# Antibody Fv substitutions against a redox disulfide domain protein

A phenylalanine, flanked by an arginine and a histidine, lies at the heart of this site on the hybrid cluster protein-associated redox disulfide domain protein from Ferrovibrio sp. The binder is an antibody Fv. All structures and outcomes here come from prediction, and none from an assay.

Target: MTIGLDDIVDDVLRRQPATFRTFLDYKMRCIGCPIARFHTIGEACRAHHVEPTAFLAALRAVEADQASD

Starting Fv: VH: QVQLQQSGAELVKPGASVKLSCKASGYTSTYMVIQWVKQRPGQGLEWIGEIDEDYGKINYNQKFKGKATLTVDTSSSTAYMQLSSLTSEDSAVYYCANQRAKFDYWGQGTTLTVSS VL: DVVMTQTPLSLPVSLGDQASISCRSSQSLLYYDVVTILHWYLQKPGQSPKLLIYKASNRASGVPDRFSGSGSGTDFTLKISRVEAEDLGVYFCSQALQYPLTFGGGTKLEIK

Computed backbone of the complex, before any changes:
Amino acid sequence: MTIGLDDIVDDVLRRQPATFRTFLDYKMRCIGCPIARFHTIGEACRAHHVEPTAFLAALRAVEADQASD
Amino acid sequence: QVQLQQSGAELVKPGASVKLSCKASGYTSTYMVIQWVKQRPGQGLEWIGEIDEDYGKINYNQKFKGKATLTVDTSSSTAYMQLSSLTSEDSAVYYCANQRAKFDYWGQGTTLTVSS
Amino acid sequence: DVVMTQTPLSLPVSLGDQASISCRSSQSLLYYDVVTILHWYLQKPGQSPKLLIYKASNRASGVPDRFSGSGSGTDFTLKISRVEAEDLGVYFCSQALQYPLTFGGGTKLEIK
């Protein structure tokens, strides 16, 4: 279940709540709005001018850290 | 397939309260935001509010604060909407719905008639 | 609140005609320069609304390609290239960019 660019932002946050901090660190302000249910990780990266490879790596690192518990 | 099953039609007197339900069936392990929508004949659709099944967060349309109260029972996958101090203006069909990007699920609607 | 204005209120057509429905929002529905949070629904007689078009131009699953959505910013159009009997009902646009979510007043597509 690897996080990808086509995943919906809200689904990622709910599946892995620890990723919330990663979205904040990258200044992704889409979390508190209805938009989170309608756009993808890729769309969010484009909207906020975030390089998607680095962002995905950061999200996946959080997910991997949680699974090792 | 996910389905939203709403409670049956209600005939109530002015001043009463009613509690409408919306049960998700065919549900996967994913969580849902349940939206509530009012439709009066010839009046179109009005968004009442939504309740987050997972986090419990509620967003109301300001127009319906004090009229509608949204709750959820996560153990039964059932969302509820209580309407208070009923008047004839509350007579309508009420829908529950969930939409996330391309995914779209609506209940069948519950008709509420407020009559003396 | 974002006001959604649909025209026409009623659209009588013959089967096989092209139909065009307009929706205007009181403020831009474009999220940054990337995605437009405008949706179209069809409510057939006696049924719940169902999603037709999401994010201005994307057809929902099972929606025939005779339906197309276009527009950006504040002006949006839904087109049906050849109206069929199953297309009759009321069409609504909606925005989900910000709370409260709001709907247009509806356009009734009917046989003249």
């Amino acid at each position: 279940m690897t996080i990808g660019l086509d995943d919906i932002v809200d689904d990622v946050l709910r599946r892995q709540p620890a990723t919330f901090r990663t979205f904040l660190d990258y200044k992704m302000r889409c979390i508190g709005c209805p938009i989170a249910r309608f756009h993808t990780i890729g769309e969010a990266c484009r909207a906020h001018h975030v390089e998607p490879t680095a962002f995905l790596a950061a999200l996946r690192a959080v997910e991997a850290d949680q699974a090792s518990d | 397939q996910v389905q939203l099953q709403q409670s049956g039609a209600e005939l109530v007197k002015p001043g009463a309260s009613v509690k409408l339900s919306c049960k998700a069936s065919g549900y996967t392990s994913t969580y849902m935001v349940i939206q509530w929508v009012k439709q009066r004949p010839g009046q179109g659709l009005e968004w009442i509010g939504e309740i987050d099944e997972d986090y419990g967060k509620i967003n109301y349309n300001q127009k319906f604060k004090g009229k509608a109260t949204l709750t959820v029972d996560t153990s039964s996958s059932t969302a509820y909407m209580q309407l208070s101090s009923l008047t004839s203006e509350d007579s309508a069909v009420y829908y529950c719905a969930n939409q996330r990007a391309k995914f779209d699920y609506w209940g069948q609607g519950t008709t509420l008639t407020v009559s003396s | 609140d974002v006001v959604m204005t649909q025209t026409p209120l009623s659209l009588p057509v013959s089967l096989g005609d092209q139909a065009s429905i307009s929706c205007r929002s009181s403020q831009s529905l474009l999220y940054y320069d990337v995605v437009t949070i405008l949706h179209w629904y069809l409510q057939k007689p006696g049924q719940s609304p169902k999603l037709l078009i999401y994010k201005a131009s994307n057809r929902a699953s099972g929606v025939p390609d005779r339906f197309s959505g276009s527009g950006s910013g504040t002006d949006f159009t839904l087109k049906i290239s050849r109206v069929e009997a199953e297309d009759l009902g009321v069409y609504f646009c909606s925005q989900a960019l910000q709370y409260p979510l709001t709907f247009g007043g509806g356009t009734k597509l009917e046989i003249k």

H: and L: mark the Fv's heavy and light chains, each numbered sequentially, and unprefixed residues belong to the target. Initially, CDR-H3 and the light chain surround Phe38, CDR-L1 covers Ala47 and His48, and the heavy chain pairs with Asp11, Arg14 and Arg37. The starting Fv is the first running best.

## H:Q99L, L:V34Y and L:A96W

This design ranks lower than the running best and is dropped. H:Gln99 and L:Ala96 originally pack against Phe38, while L:Val34 rests on Glu43, Arg46 and Ala47. Large aromatics may crowd these spaces, but the new pose is too uncertain to tell.

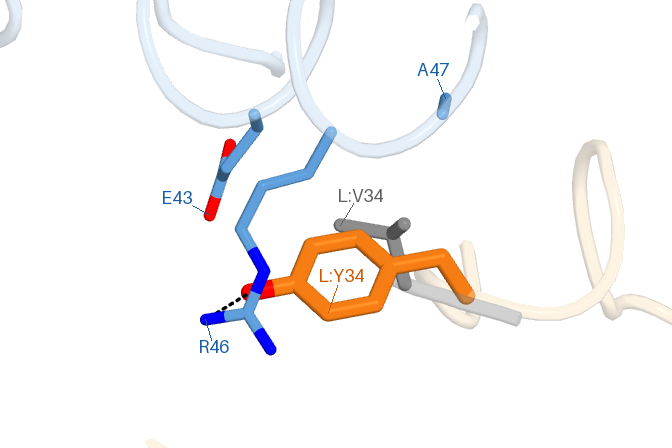
L:V34Y beside Glu43, Arg46 and Ala47, with the old side chain gray, the new one orange and target residues blue. Dashes in these pictures mark polar contacts in a single prediction; the text follows the consensus of the predictions, so the two can differ.

## H:Q99N and L:Y99G

The pair underperforms in silico and is not kept. Asparagine shortens the CDR-H3 side chain against Phe38, and glycine removes the CDR-L3 ring against Pro34. Lost packing is plausible, although no reliable pose emerges.

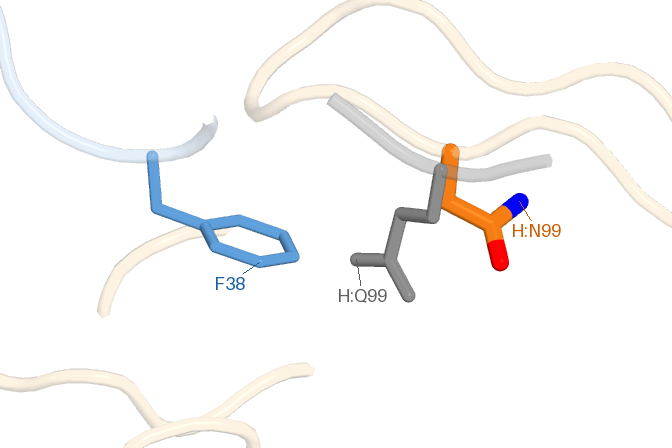
H:Q99N beside Phe38.

## H:E50P, H:D54H and L:Y31I

Predicted affinity decreases sharply, so the running best stands. Proline cannot reproduce H:Glu50's salt bridge to Arg37, nor isoleucine L:Tyr31's hydrogen bond to His48. H:Asp54 only grazes Arg14 to begin with. The model cannot place this variant with confidence, and the cause stays unresolved.

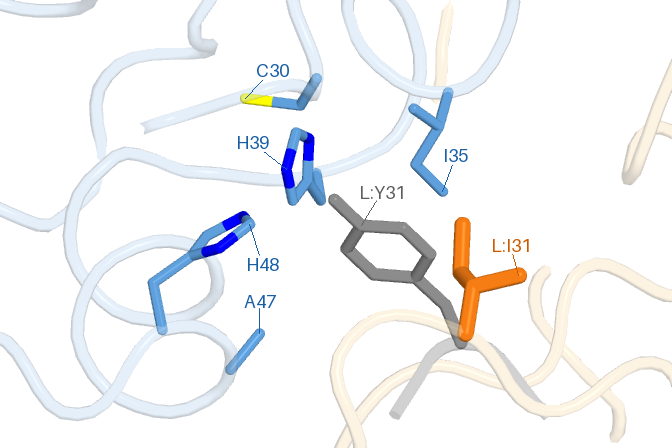
L:Y31I, overlaid on the earlier pose, with Cys30, Ile35, His39, Ala47 and His48.

## H:A101P and L:Y99L

This design ranks about level with the running best, which stays. H:Pro101 retains alanine's packing on Ile8 and Phe38 but loses the backbone hydrogen bond to Arg37, consistent with proline's missing amide hydrogen. L:Leu99 covers Pro34 as tyrosine does. Preserved nonpolar contact may explain the tolerance.

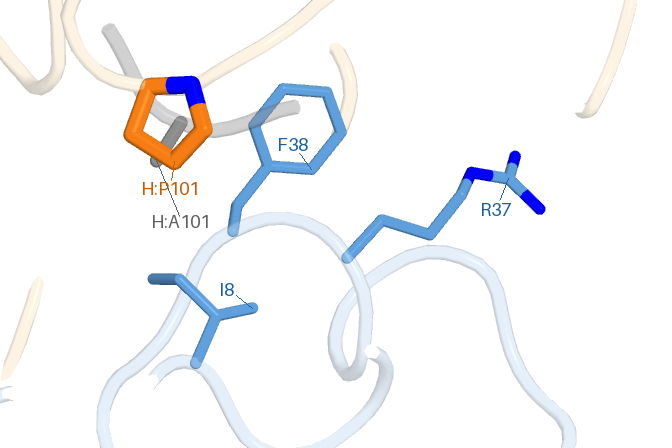
H:A101P with Ile8, Arg37 and Phe38.

## H:R100L and L:Y31Q

The result is far inferior by the score and is discarded. Leucine removes the charge that pairs H:Arg100 with Asp11. Glutamine replaces the L:Tyr31 ring that lies against Ile35, His39 and Ala47. Either loss could matter, and there is no dependable pose to inspect.

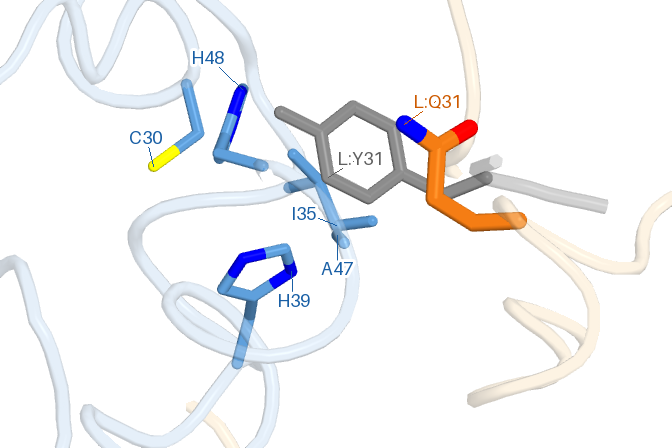
L:Y31Q with Cys30, Ile35, His39, Ala47 and His48.

## H:D52R and L:Y31E

This variant is predicted to bind more weakly and is set aside. Its placement is unclear, but arginine would put positive charge where H:Asp52 pairs with Arg14. Glutamate would bring charge into the largely nonpolar patch that L:Tyr31 covers.

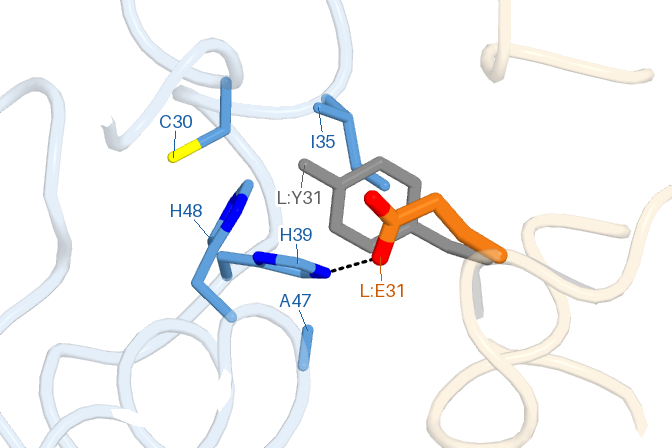
L:Y31E with Cys30, Ile35, His39, Ala47 and His48.

## H:Y55L and H:R100F

The design ranks lower, leaving the running best unchanged. Leucine removes the CDR-H2 ring packed against Arg14, and phenylalanine offers Asp11 no positive charge. With the pose in doubt, neither effect can be confirmed.

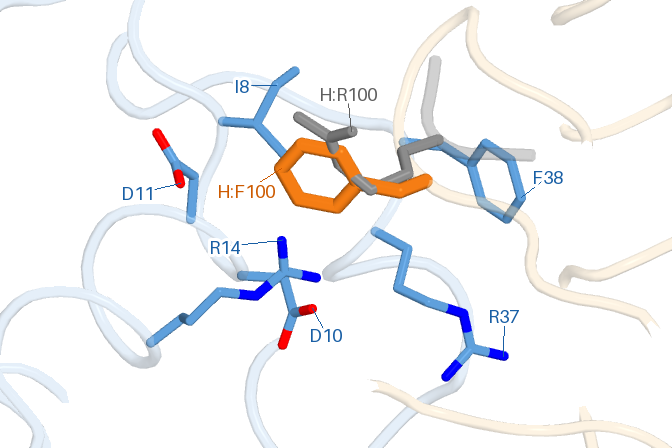
H:R100F with Ile8, Asp10, Asp11, Arg14, Arg37 and Phe38.

## H:D52S, L:L97V and L:Y99L

Predicted affinity decreases and the set is dropped. Serine gives up the salt bridge to Arg14, and valine shortens a residue that only brushes Pro34 and Ile35. L:Y99L, beside Pro34, also appears in the earlier neutral design, so suspicion leans toward the other two, though the modelled complex is unreliable.

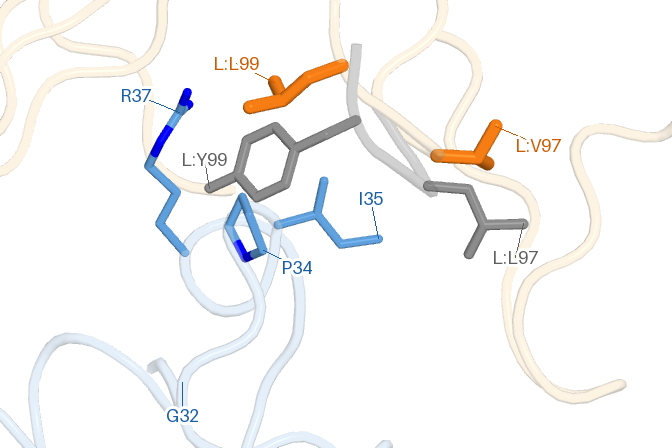
L:Y99L and L:L97V with Gly32, Pro34, Ile35 and Arg37.

## H:Q99N and H:A101R

This pair ranks far lower and is not retained. Both original residues touch Phe38, and H:Ala101 also fits against Ile8 while bonding to Arg37's backbone. A long, positive side chain may be hard to accommodate there, but no convincing pose is available to check.

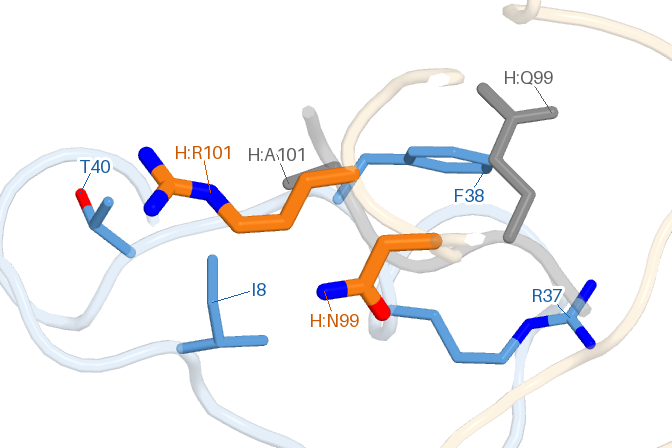
H:A101R and H:Q99N with Ile8, Arg37, Phe38 and Thr40.

## H:M32H and H:D54L

The design outperforms the running best in silico and replaces it. H:His32 lightly touches Arg14, whereas methionine has no steady target contact. H:Leu54 turns aspartate's glancing contact with Arg14 into packing, while H:Tyr55 loses its own packing there. Leucine may suit the arginine's aliphatic stem, though the substitutions are not tested separately.

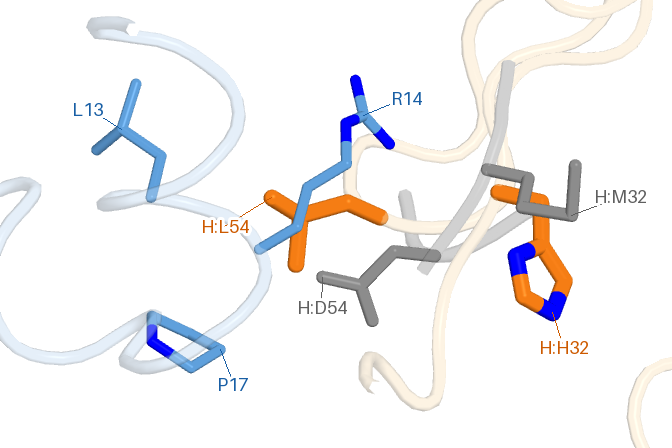
H:D54L and H:M32H with Leu13, Arg14 and Pro17, with the old binder overlaid on the new pose.

## H:Y31R and L:Y31W

Predicted affinity increases, and both substitutions carry forward in the new running best. H:Arg31 only skims Arg14, like the tyrosine just before it. L:Trp31 trades the His48 hydrogen bond for broader packing on Cys30, Ile35, His39, Ala44, Ala47 and His48. H:Gln99 also gains a backbone hydrogen bond to Arg37. The wider ring may help, but its contribution is not isolated.

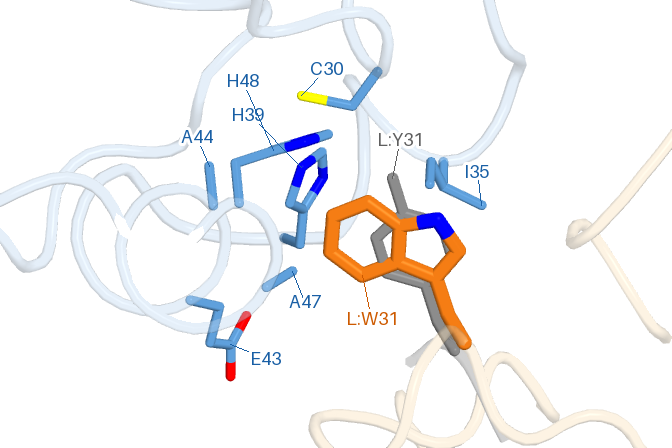
L:Y31W with Cys30, Ile35, His39, Glu43, Ala44, Ala47 and His48.

## H:D52Y and H:R100K

This design is inferior by the score and is not adopted. H:Tyr52 loses the Arg14 salt bridge and makes only faint contact with Cys33 and Arg37. H:Lys100 still pairs with Asp11 but sits near the like-charged Arg14. Removing Arg14's acidic partner while placing a positive charge nearby is probably unfavorable.

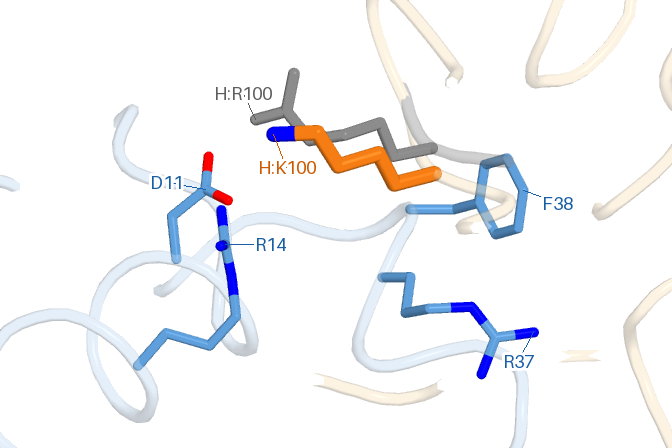
H:R100K with Asp11, Arg14, Arg37 and Phe38.

## H:L54S and H:Y55P

The variant underperforms in silico, so the running best holds. In that design H:Leu54 now packs on Pro17, and H:Tyr55 lightly touches Leu13, Pro17 and Phe20. Serine merely grazes Arg14 and proline makes no lasting contact, suggesting that CDR-H2 loses useful nonpolar coverage.

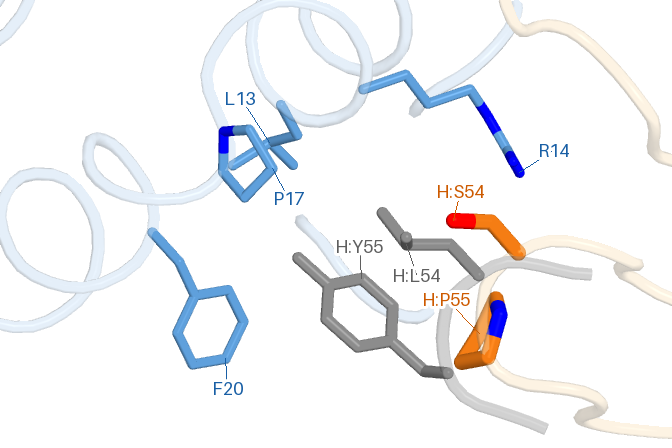
H:Y55P and H:L54S with Leu13, Arg14, Pro17 and Phe20.

## H:T30G, H:D52S and L:Y99W

This combination is predicted to bind more weakly and is dropped. H:Thr30 and its replacement both lack steady target contact, and L:Trp99 keeps the packing on Pro34. H:Ser52 loses the Arg14 salt bridge, a plausible cause, and H:Arg100 comes near Arg14's like charge. H:Arg31 takes over Pro17 from H:Leu54, while L:Trp31 slips off His48.

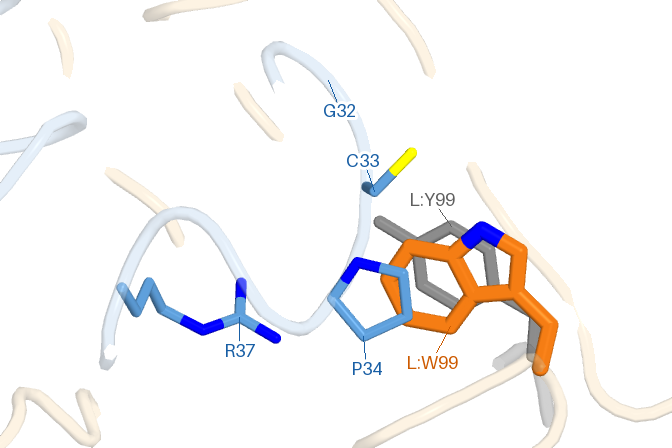
L:Y99W with Gly32, Cys33, Pro34 and Arg37.

## H:R100K, L:W31Y and L:Y32E

The design ranks higher and becomes the running best. H:Lys100 loses arginine's Asp11 salt bridge, only brushing Asp11, Arg37 and Phe38. The restored L:Tyr31 hydrogen-bonds to His48 again and packs on Cys30, Ile35, His39 and Ala47. L:Glu32 keeps tyrosine's contact with Ala47 but not His48. Elsewhere, L:Leu97 gains packing on Ile35, L:Ala96 leaves Phe38, and H:Gln99 loses its Arg37 bond. These mixed changes do not clearly explain the gain.

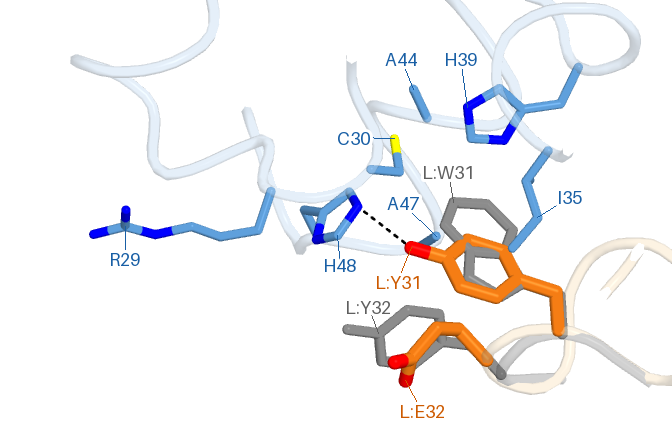
L:W31Y and L:Y32E with Arg29, Cys30, Ile35, His39, Ala44, Ala47 and His48.

## The final design

The best design overall carries H:Y31R, H:M32H, H:D54L, H:R100K and L:Y32E. It ranks far higher than the start, with a moderately confident predicted interface.

Final Fv: VH: QVQLQQSGAELVKPGASVKLSCKASGYTSTRHVIQWVKQRPGQGLEWIGEIDELYGKINYNQKFKGKATLTVDTSSSTAYMQLSSLTSEDSAVYYCANQKAKFDYWGQGTTLTVSS VL: DVVMTQTPLSLPVSLGDQASISCRSSQSLLYEDVVTILHWYLQKPGQSPKLLIYKASNRASGVPDRFSGSGSGTDFTLKISRVEAEDLGVYFCSQALQYPLTFGGGTKLEIK

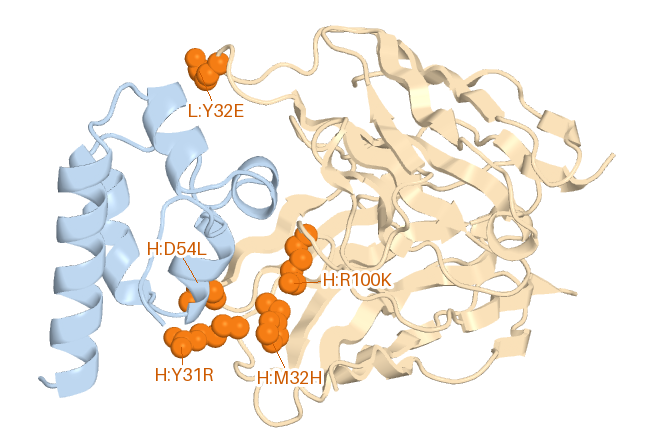
The final complex, with the target pale blue, the binder pale orange and side chains that differ from the start as orange spheres.

## What the target wants

The predictions favor close packing around Phe38, supplied by H:Ala101, L:His39, L:Tyr54 and L:Lys55. They also favor complementary charges: H:Glu50 for Arg37, H:Asp52 for Arg14 and L:Lys55 for Glu43. Every design replacing H:Asp52 ranks lower, although each includes other substitutions. The Asp11 salt bridge appears dispensable, yet both designs with an uncharged residue in place of H:Arg100 underperform.

The patch around Ile35, His39, Ala47 and His48 appears to want an aromatic at L:31, where tyrosine and tryptophan both feature in improved designs. Nonpolar surface from H:Leu54 and H:Tyr55 suits Arg14's stem, Pro17 and Phe20. Pro34 is covered by L:Tyr99 and L:Leu101, with leucine tolerated at L:99 in one pairing.

On this evidence, drawn entirely from combined substitutions, the predictions favor avoiding bulky replacements at H:101, L:34 and L:96, non-aromatic residues at L:31, and loss of the acidic partners for Arg14 and Arg37.